Shaping a nanobody against the toxin RelE

A phenylalanine stands out from a helix of the addiction module toxin RelE, from Verrucomicrobiota, and meets aromatic side chains of the starting nanobody. The rest of the site mixes hydrophobic strand residues with lysines and arginines. Every structure here, and every gain, loss or tie, is a computed estimate and not a measurement.

The target: MRLTPAPDRHNLCRVRVIKEKFLREAAPAKSKAGKWLLTWIAVVKNADWRSIRDVRATYPSADPVKVASGRMVTIFNVCGNDFRLITAIHYDKQRLYTLRFMTHADYSKNDWKKEL

The starting binder: QVKLEESGGGSVQTGGSLRLTCAASGRISRLNLMGWFRQAPGKEREFVSGIFILSGLTGYADSVKGRFTISRDNAKNTVDLQMNSLKPEDTAIYYCAADRPSLVPGSEEEFDYWGQGTQVTVSS

In silico complex, binder last:
């Protein structure tokens, strides 16, 4: 008896980047940060991330942080330490929201942590 | 909780300039992305330009690159669109929009807040 191969997890469930089109349009392809963001979008939309462990397999420096609302956010380093991309990843729904894209200087003020 | 109000629209001749301003009632530093969209009669609304509020990273539709410049003033809670070398094809209602994504799953939105729009007319 030949068992049907299980569907590829990438074919069944991929992370959706919410408002992807507008995020790509606002990211200038000529800048280092814009190029990073466009590549990041491509990686994310082909990922099947079920936990921070899966995220860290691709982005080892991804940082899960609890914010004032009590919710968890995931922070990505952009162009080394030039910027931080703060996201909400809803693993059960396979959806990712970009919440803040900020300079390292603004990130270090921690205002985002109190606001989210 | 954020209200957006556009100003600076009007009529100009081909080759002229206009500056649009989008004023927000709340702090724009609490937002992720603000931008401008436009809609000409009989056409779909299209992206014009956007700015990431806390990084200053900007993007432009191909049709406006080199002619339009988006900028922010976090202290004034404004985002401006400087429009130079205007063409009749730029005639449209221009809308300011702001993105404040929800932390709660199940919400999919183009942008959370929209202004009422301001008319730009470029005559030959």
């Amino acid at each position: 008896m030949r068992l049907t191969p299980a569907p590829d997890r990438h074919n069944l469930c991929r992370v959706r980047v919410i408002k992807e089109k507008f995020l790509r349009e606002a990211a200038p392809a000529k800048s280092k940060a814009g190029k990073w963001l466009l590549t990041w979008i491509a990686v994310v939309k082909n990922a099947d991330w079920r936990s921070i462990r899966d995220v860290r397999a691709t982005y080892p420096s991804a940082d899960p942080v609890k914010v004032a609302s009590g919710r968890m956010v995931t922070i990505f380093n952009v162009c080394g330490n030039d910027f931080r991309l703060i996201t909400a990843i809803h693993y059960d729904k396979q959806r990712l929201y970009t919440l803040r894209f900020m300079t390292h200087a603004d990130y270090s003020k921690n205002d985002w942590k109190k606001e989210l | 909780q954020v209200k957006l109000e556009e100003s600076g629209g009007g009529s100009v001749q081909t080759g002229g300039s206009l500056r649009l301003t989008c004023a927000a009632s709340g702090r724009i530093s609490r937002l992720n992305l603000m931008g401008w969209f436009r809609q000409a009669p009989g056409k779909e609304r299209e992206f014009v330009s956007g700015i990431f509020i806390l990084s200053g990273l900007t993007g432009y539709a191909d049709s406006v690159k080199g002619r339009f410049t988006i900028s922010r003033d976090n202290a004034k809670n404004t985002v401006d669109l400087q429009m130079n070398s205007l063409k009749p094809e730029d005639t449209a209602i221009y809308y300011c929009a702001a993105d404040r994504p929800s932390l709660v799953p199940g919400s999919e939105e183009e942008f959370d807040y929209w202004g009422q729009g301001t008319q730009v007319t470029v005559s030959s």

Each mutant makes its swaps in the incumbent, the best binder so far.

Plainly, do S55A and P105D help or harm predicted binding? They help, and both carry forward. In CDR2, alanine keeps serine's backbone hydrogen bond to target F101 and now nestles against that residue as well as F83 and M102, a greasy patch that plausibly prefers a methyl to a hydroxyl. In CDR3, position 105 loses its contact with target H90. Neither swap is tested alone.

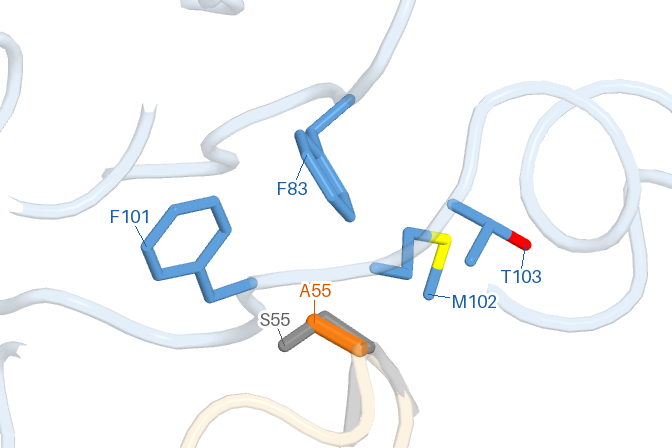
S55A beside target F83, F101 and M102, with the old side chain gray, the new one orange and the target blue. Throughout, dashed lines are the polar contacts of just the one model drawn; the text follows the consensus of the predictions, so the two can differ.

Do D99S and L103Y make a better predicted binder? No, a far worse one. The mutant cannot be placed reliably, so its contacts are unknown. In CDR3, serine cannot replace D99's salt bridge to target K19, and tyrosine may crowd leucine's spot among target R71, L99 and L116.

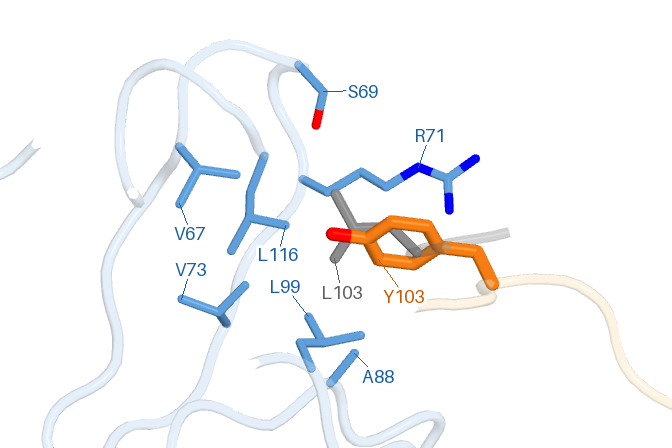
L103Y with target R71, L99 and L116.

Would you expect L54D and E108D to help engagement? No, they should hinder it. D54 stays against target M102 and gains a salt bridge to target R100, while the shorter D108 loses bridges to target R16 and R95. Binder R30 and N32 also slip off target R100.

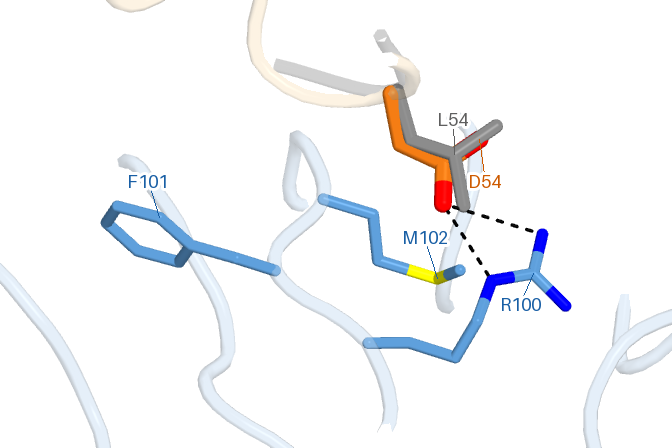
L54D with target R100, F101 and M102.

Can E108D alone out-bind the incumbent? Yes, it is predicted to, and it is kept. The bridges to target R16 and R95 again disappear, but binder D105 finds target K93, which may compensate. This result points to L54D as the previous mutant's liability, perhaps because a carboxylate sits poorly against methionine.

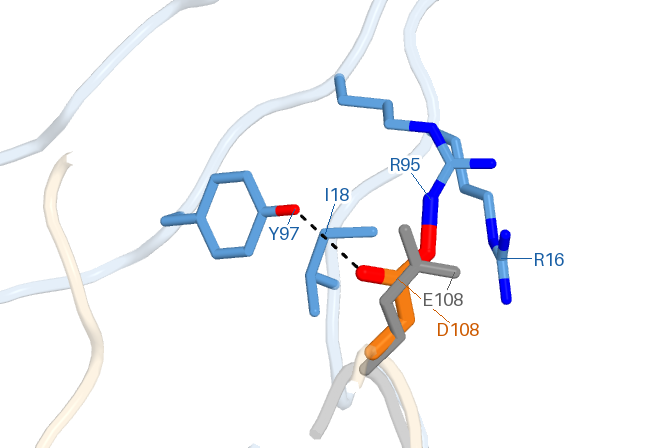
E108D with target R16, I18, R95 and Y97.

Do L31F and L103G help or harm? They help predicted binding greatly, and both join the incumbent. F31, in CDR1, makes no lasting contact. G103 gives up leucine's contacts with target R71, L99 and L116 but keeps its backbone hydrogen bond to target H90, and binder R100 gains a salt bridge to target E115. Shedding bulk may let CDR3 settle, though the credit cannot be divided.

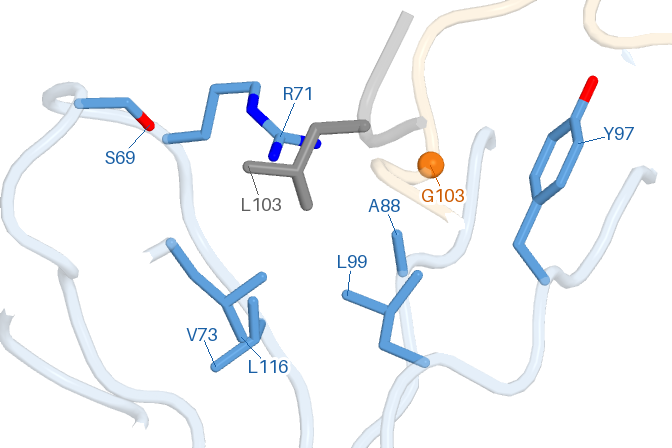
L103G with target R71, L99 and L116.

Do N32E and R100N make a better binder? No, the prediction is worse. E32 trades a hydrogen bond to the backbone of target F101 for one to target T98. Binder N100 hydrogen-bonds to the target's R100, relieving a meeting of like charges but forfeiting the bridge to target E115. Either trade could be the costly one.

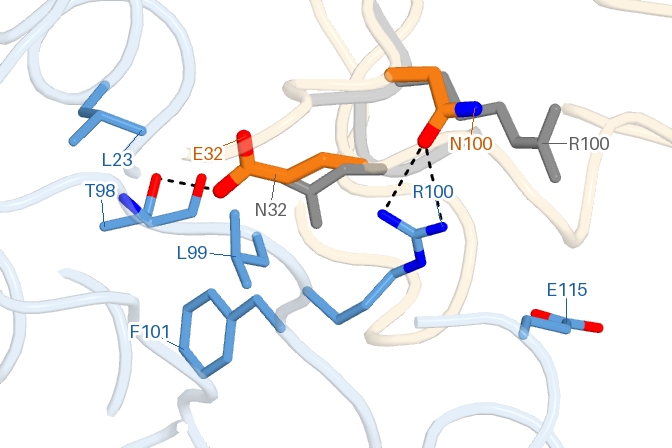
N32E and R100N with target T98, R100, F101 and E115.

Would you expect G59S and P101T to help the binder engage? No, they should hinder it. Serine hydrogen-bonds to the backbone of target E25 and A26, and threonine preserves proline's contacts with target L99 and R100. However, binder L57 leaves target P28 and A33, so sound local contacts may come at a cost nearby.

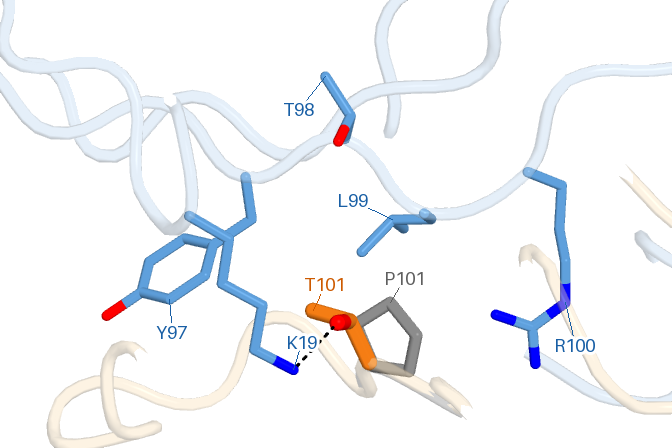
P101T with target T98, L99 and R100.

Can the D105G mutant out-bind the incumbent? No, it is a predicted tie, and D105 stays. The salt bridge to target K93 goes, while binder D108 reaches target R95 and binder V104 meets target R71, apparently evening things out.

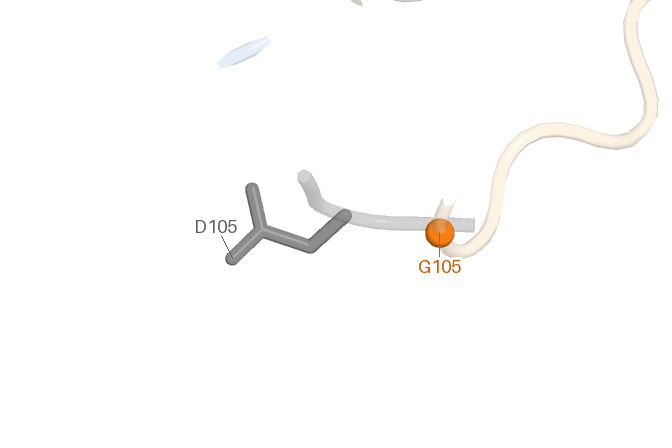
D105G, with the old binder laid onto the new pose and no target residue close enough to draw.

Do G59L and S107G help or harm predicted binding? They harm it badly. Leucine presses against target F22, E25 and A26, and glycine's backbone hydrogen bond to A26 is lost. Binder F52 and L57 shed contacts too, suggesting that the bulk wedges CDR2 away. G107 gains a backbone hydrogen bond to target K19, but its own effect is unresolved.

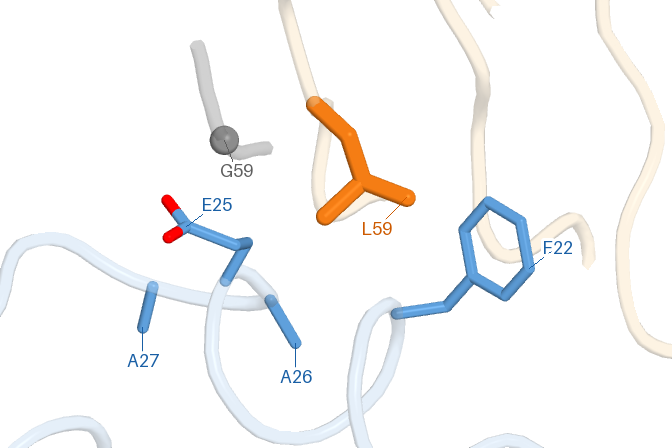
G59L with target F22, E25 and A26.

Do P101I and S107A make a better predicted binder? No, a much worse one. Isoleucine still touches target L99 but loses the backbone hydrogen bond to target R100, and the bridge to target E115 breaks. Position 107 only grazes the target either way, so the loss of proline's hold on the loop's shape is a plausible cause.

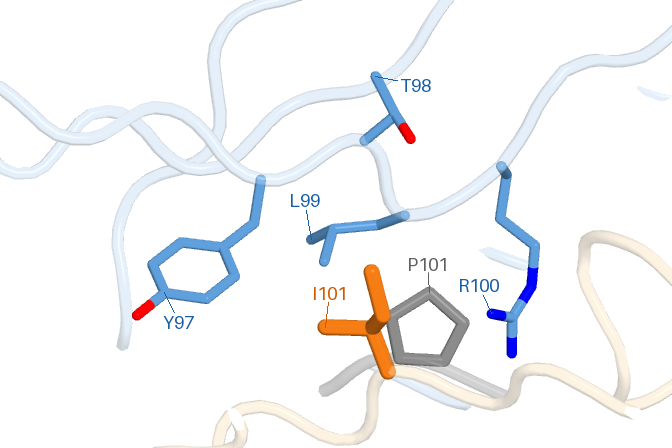
P101I with target Y97, L99 and R100.

Would you expect L54V and G103E to help engagement? No, they should hinder it severely. Valine stays against target M102 but loses the backbone hydrogen bond to target T103. Glutamate gains a salt bridge to target R71, yet the backbone bond to target H90 and the bridge to target E115 vanish. A new charge pair need not repay what it displaces.

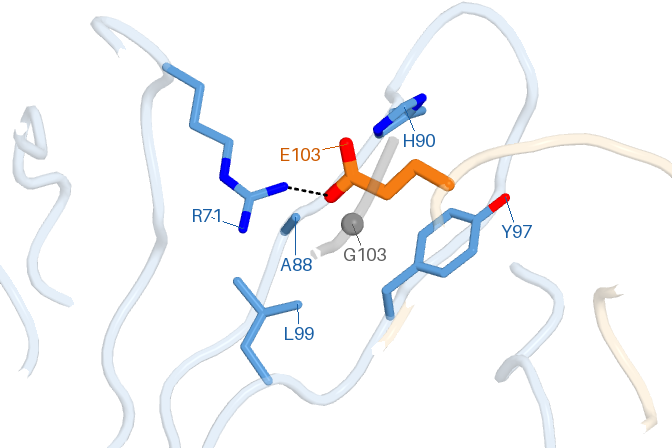
G103E with target R71, H90 and Y97.

Can a mutant with R30Y and D99K out-bind the incumbent? No, it is predicted to fall far short, and no trustworthy placement emerges. Binder R30 only brushes the target in the incumbent, whereas D99 pairs with target K19, which a lysine would repel. Both mutants that remove D99 lose a reliable pose, implicating that bridge without isolating it.

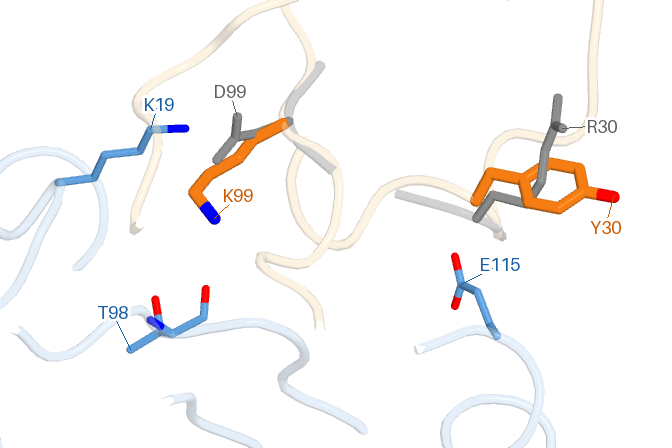
D99K and R30Y laid onto the earlier design's pose, with target K19, T98 and E115.

Do S102T and G106P help or harm predicted binding? Neither, really, and the incumbent stands. Position 102 skims target L99 either way. Proline, which has no backbone NH, drops glycine's hydrogen bond to target Y97, and the bridge to target K93 also goes. Binder V104 meeting target R71 may offset this.

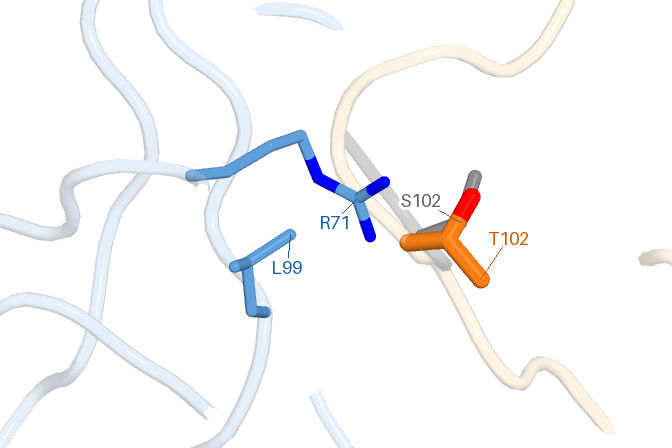
S102T with target R71 and L99.

Do A55S and L57F make a better binder? No, a worse one by prediction. Phenylalanine reaches the same partners as leucine, target P28, A33, F83 and F101. Serine loses both its contact and its backbone hydrogen bond with target F101, which fits a preference for alanine, although the larger ring may share the blame.

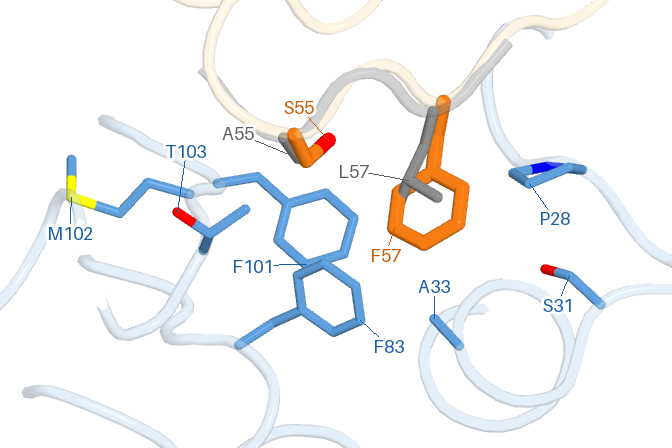
L57F and A55S with target P28, A33, F83 and F101.

Would you expect D105T to help engagement? No, predicted engagement seems unaffected, so the swap is not kept. As with glycine here, the bridge to target K93 gives way to one between binder D108 and target R95. This stretch of CDR3 appears to have interchangeable footholds.

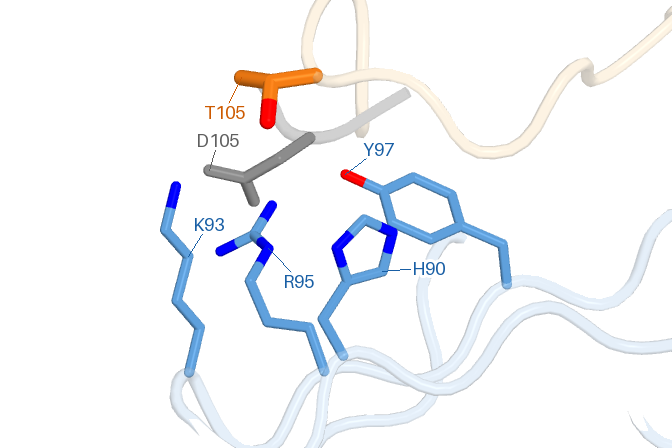
D105T with target H90, K93, R95 and Y97.

Can L54W with T58F out-bind the incumbent? No, its computed binding falls short. Tryptophan spreads beyond target M102 to R100 and D106, while binder position 58 remains marginal. The bridge to target E115 and binder P101's backbone bond to target R100 are lost, so the big ring may disturb CDR3's grip.

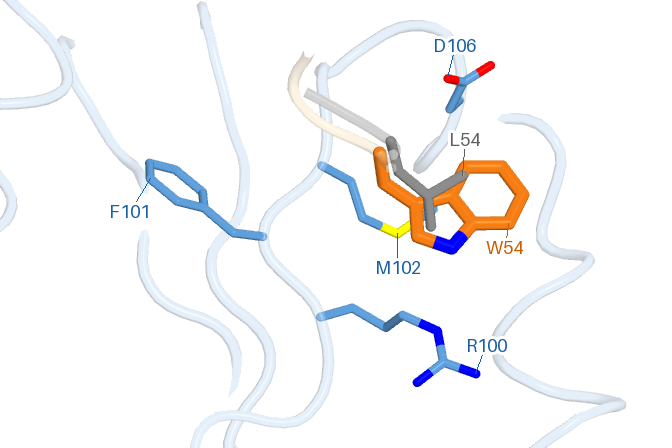
L54W with target R100, M102 and D106.

Do F52Y and L54M help or harm predicted binding? Neither, really, so they are left behind. Tyrosine keeps the ring's contacts with target L23, A26, L37 and F101 and adds a hydrogen bond to L23's backbone. Methionine retains leucine's contacts with target M102 and T103 and reaches target D106. The additions bring no evident net gain.

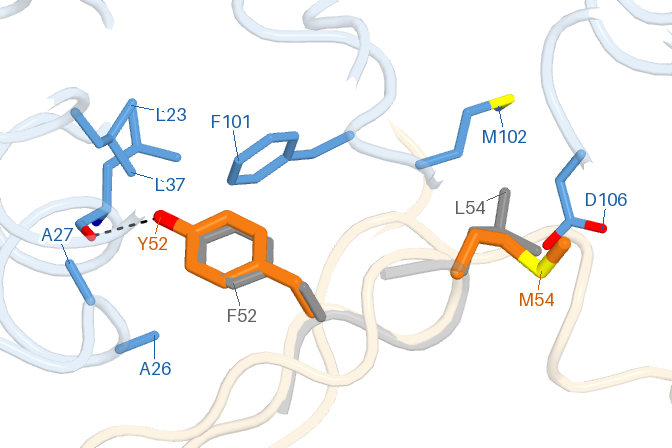
F52Y and L54M with target L23, L37, F101, M102 and D106.

The best design carries L31F, S55A, L103G, P105D and E108D. It is predicted to bind far better than the start, with a confidently modelled interface.

Its sequence: QVKLEESGGGSVQTGGSLRLTCAASGRISRFNLMGWFRQAPGKEREFVSGIFILAGLTGYADSVKGRFTISRDNAKNTVDLQMNSLKPEDTAIYYCAADRPSGVDGSDEEFDYWGQGTQVTVSS

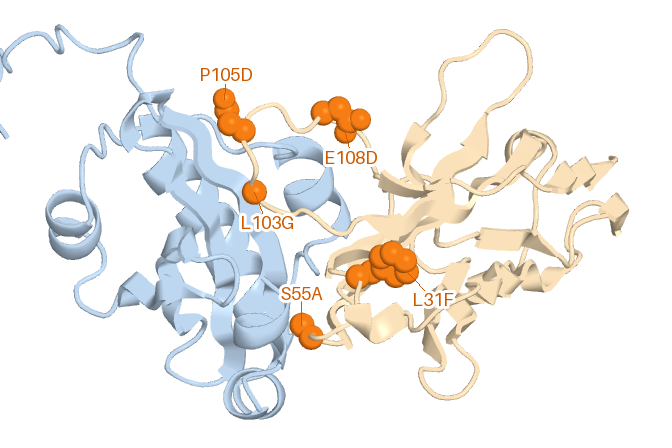
The final complex, with the target pale blue, the binder pale orange and side chains that differ from the start as orange spheres.

The predictions favor a binder that covers target F22 with F37 and F111 and offers a snug, hydrophobic CDR2 to the patch around target F101. That means an aromatic at binder 52, leucine or methionine at 54, alanine at 55, leucine at 57 and glycine at 59. In CDR1, they favor keeping N32 against the backbone of target F101.

In CDR3, they favor D99 facing target K19, R100 facing target E115, proline at 101, glycine at 103 and aspartate at 108, while 105 accepts aspartate, glycine or threonine. They argue against removing the binder's acid at 99, adding bulk at 59 or 103, and placing an acid or a large ring at 54. Only positions 105 and 108 are tested singly, so the other preferences are inferred from paired swaps and modelled contacts.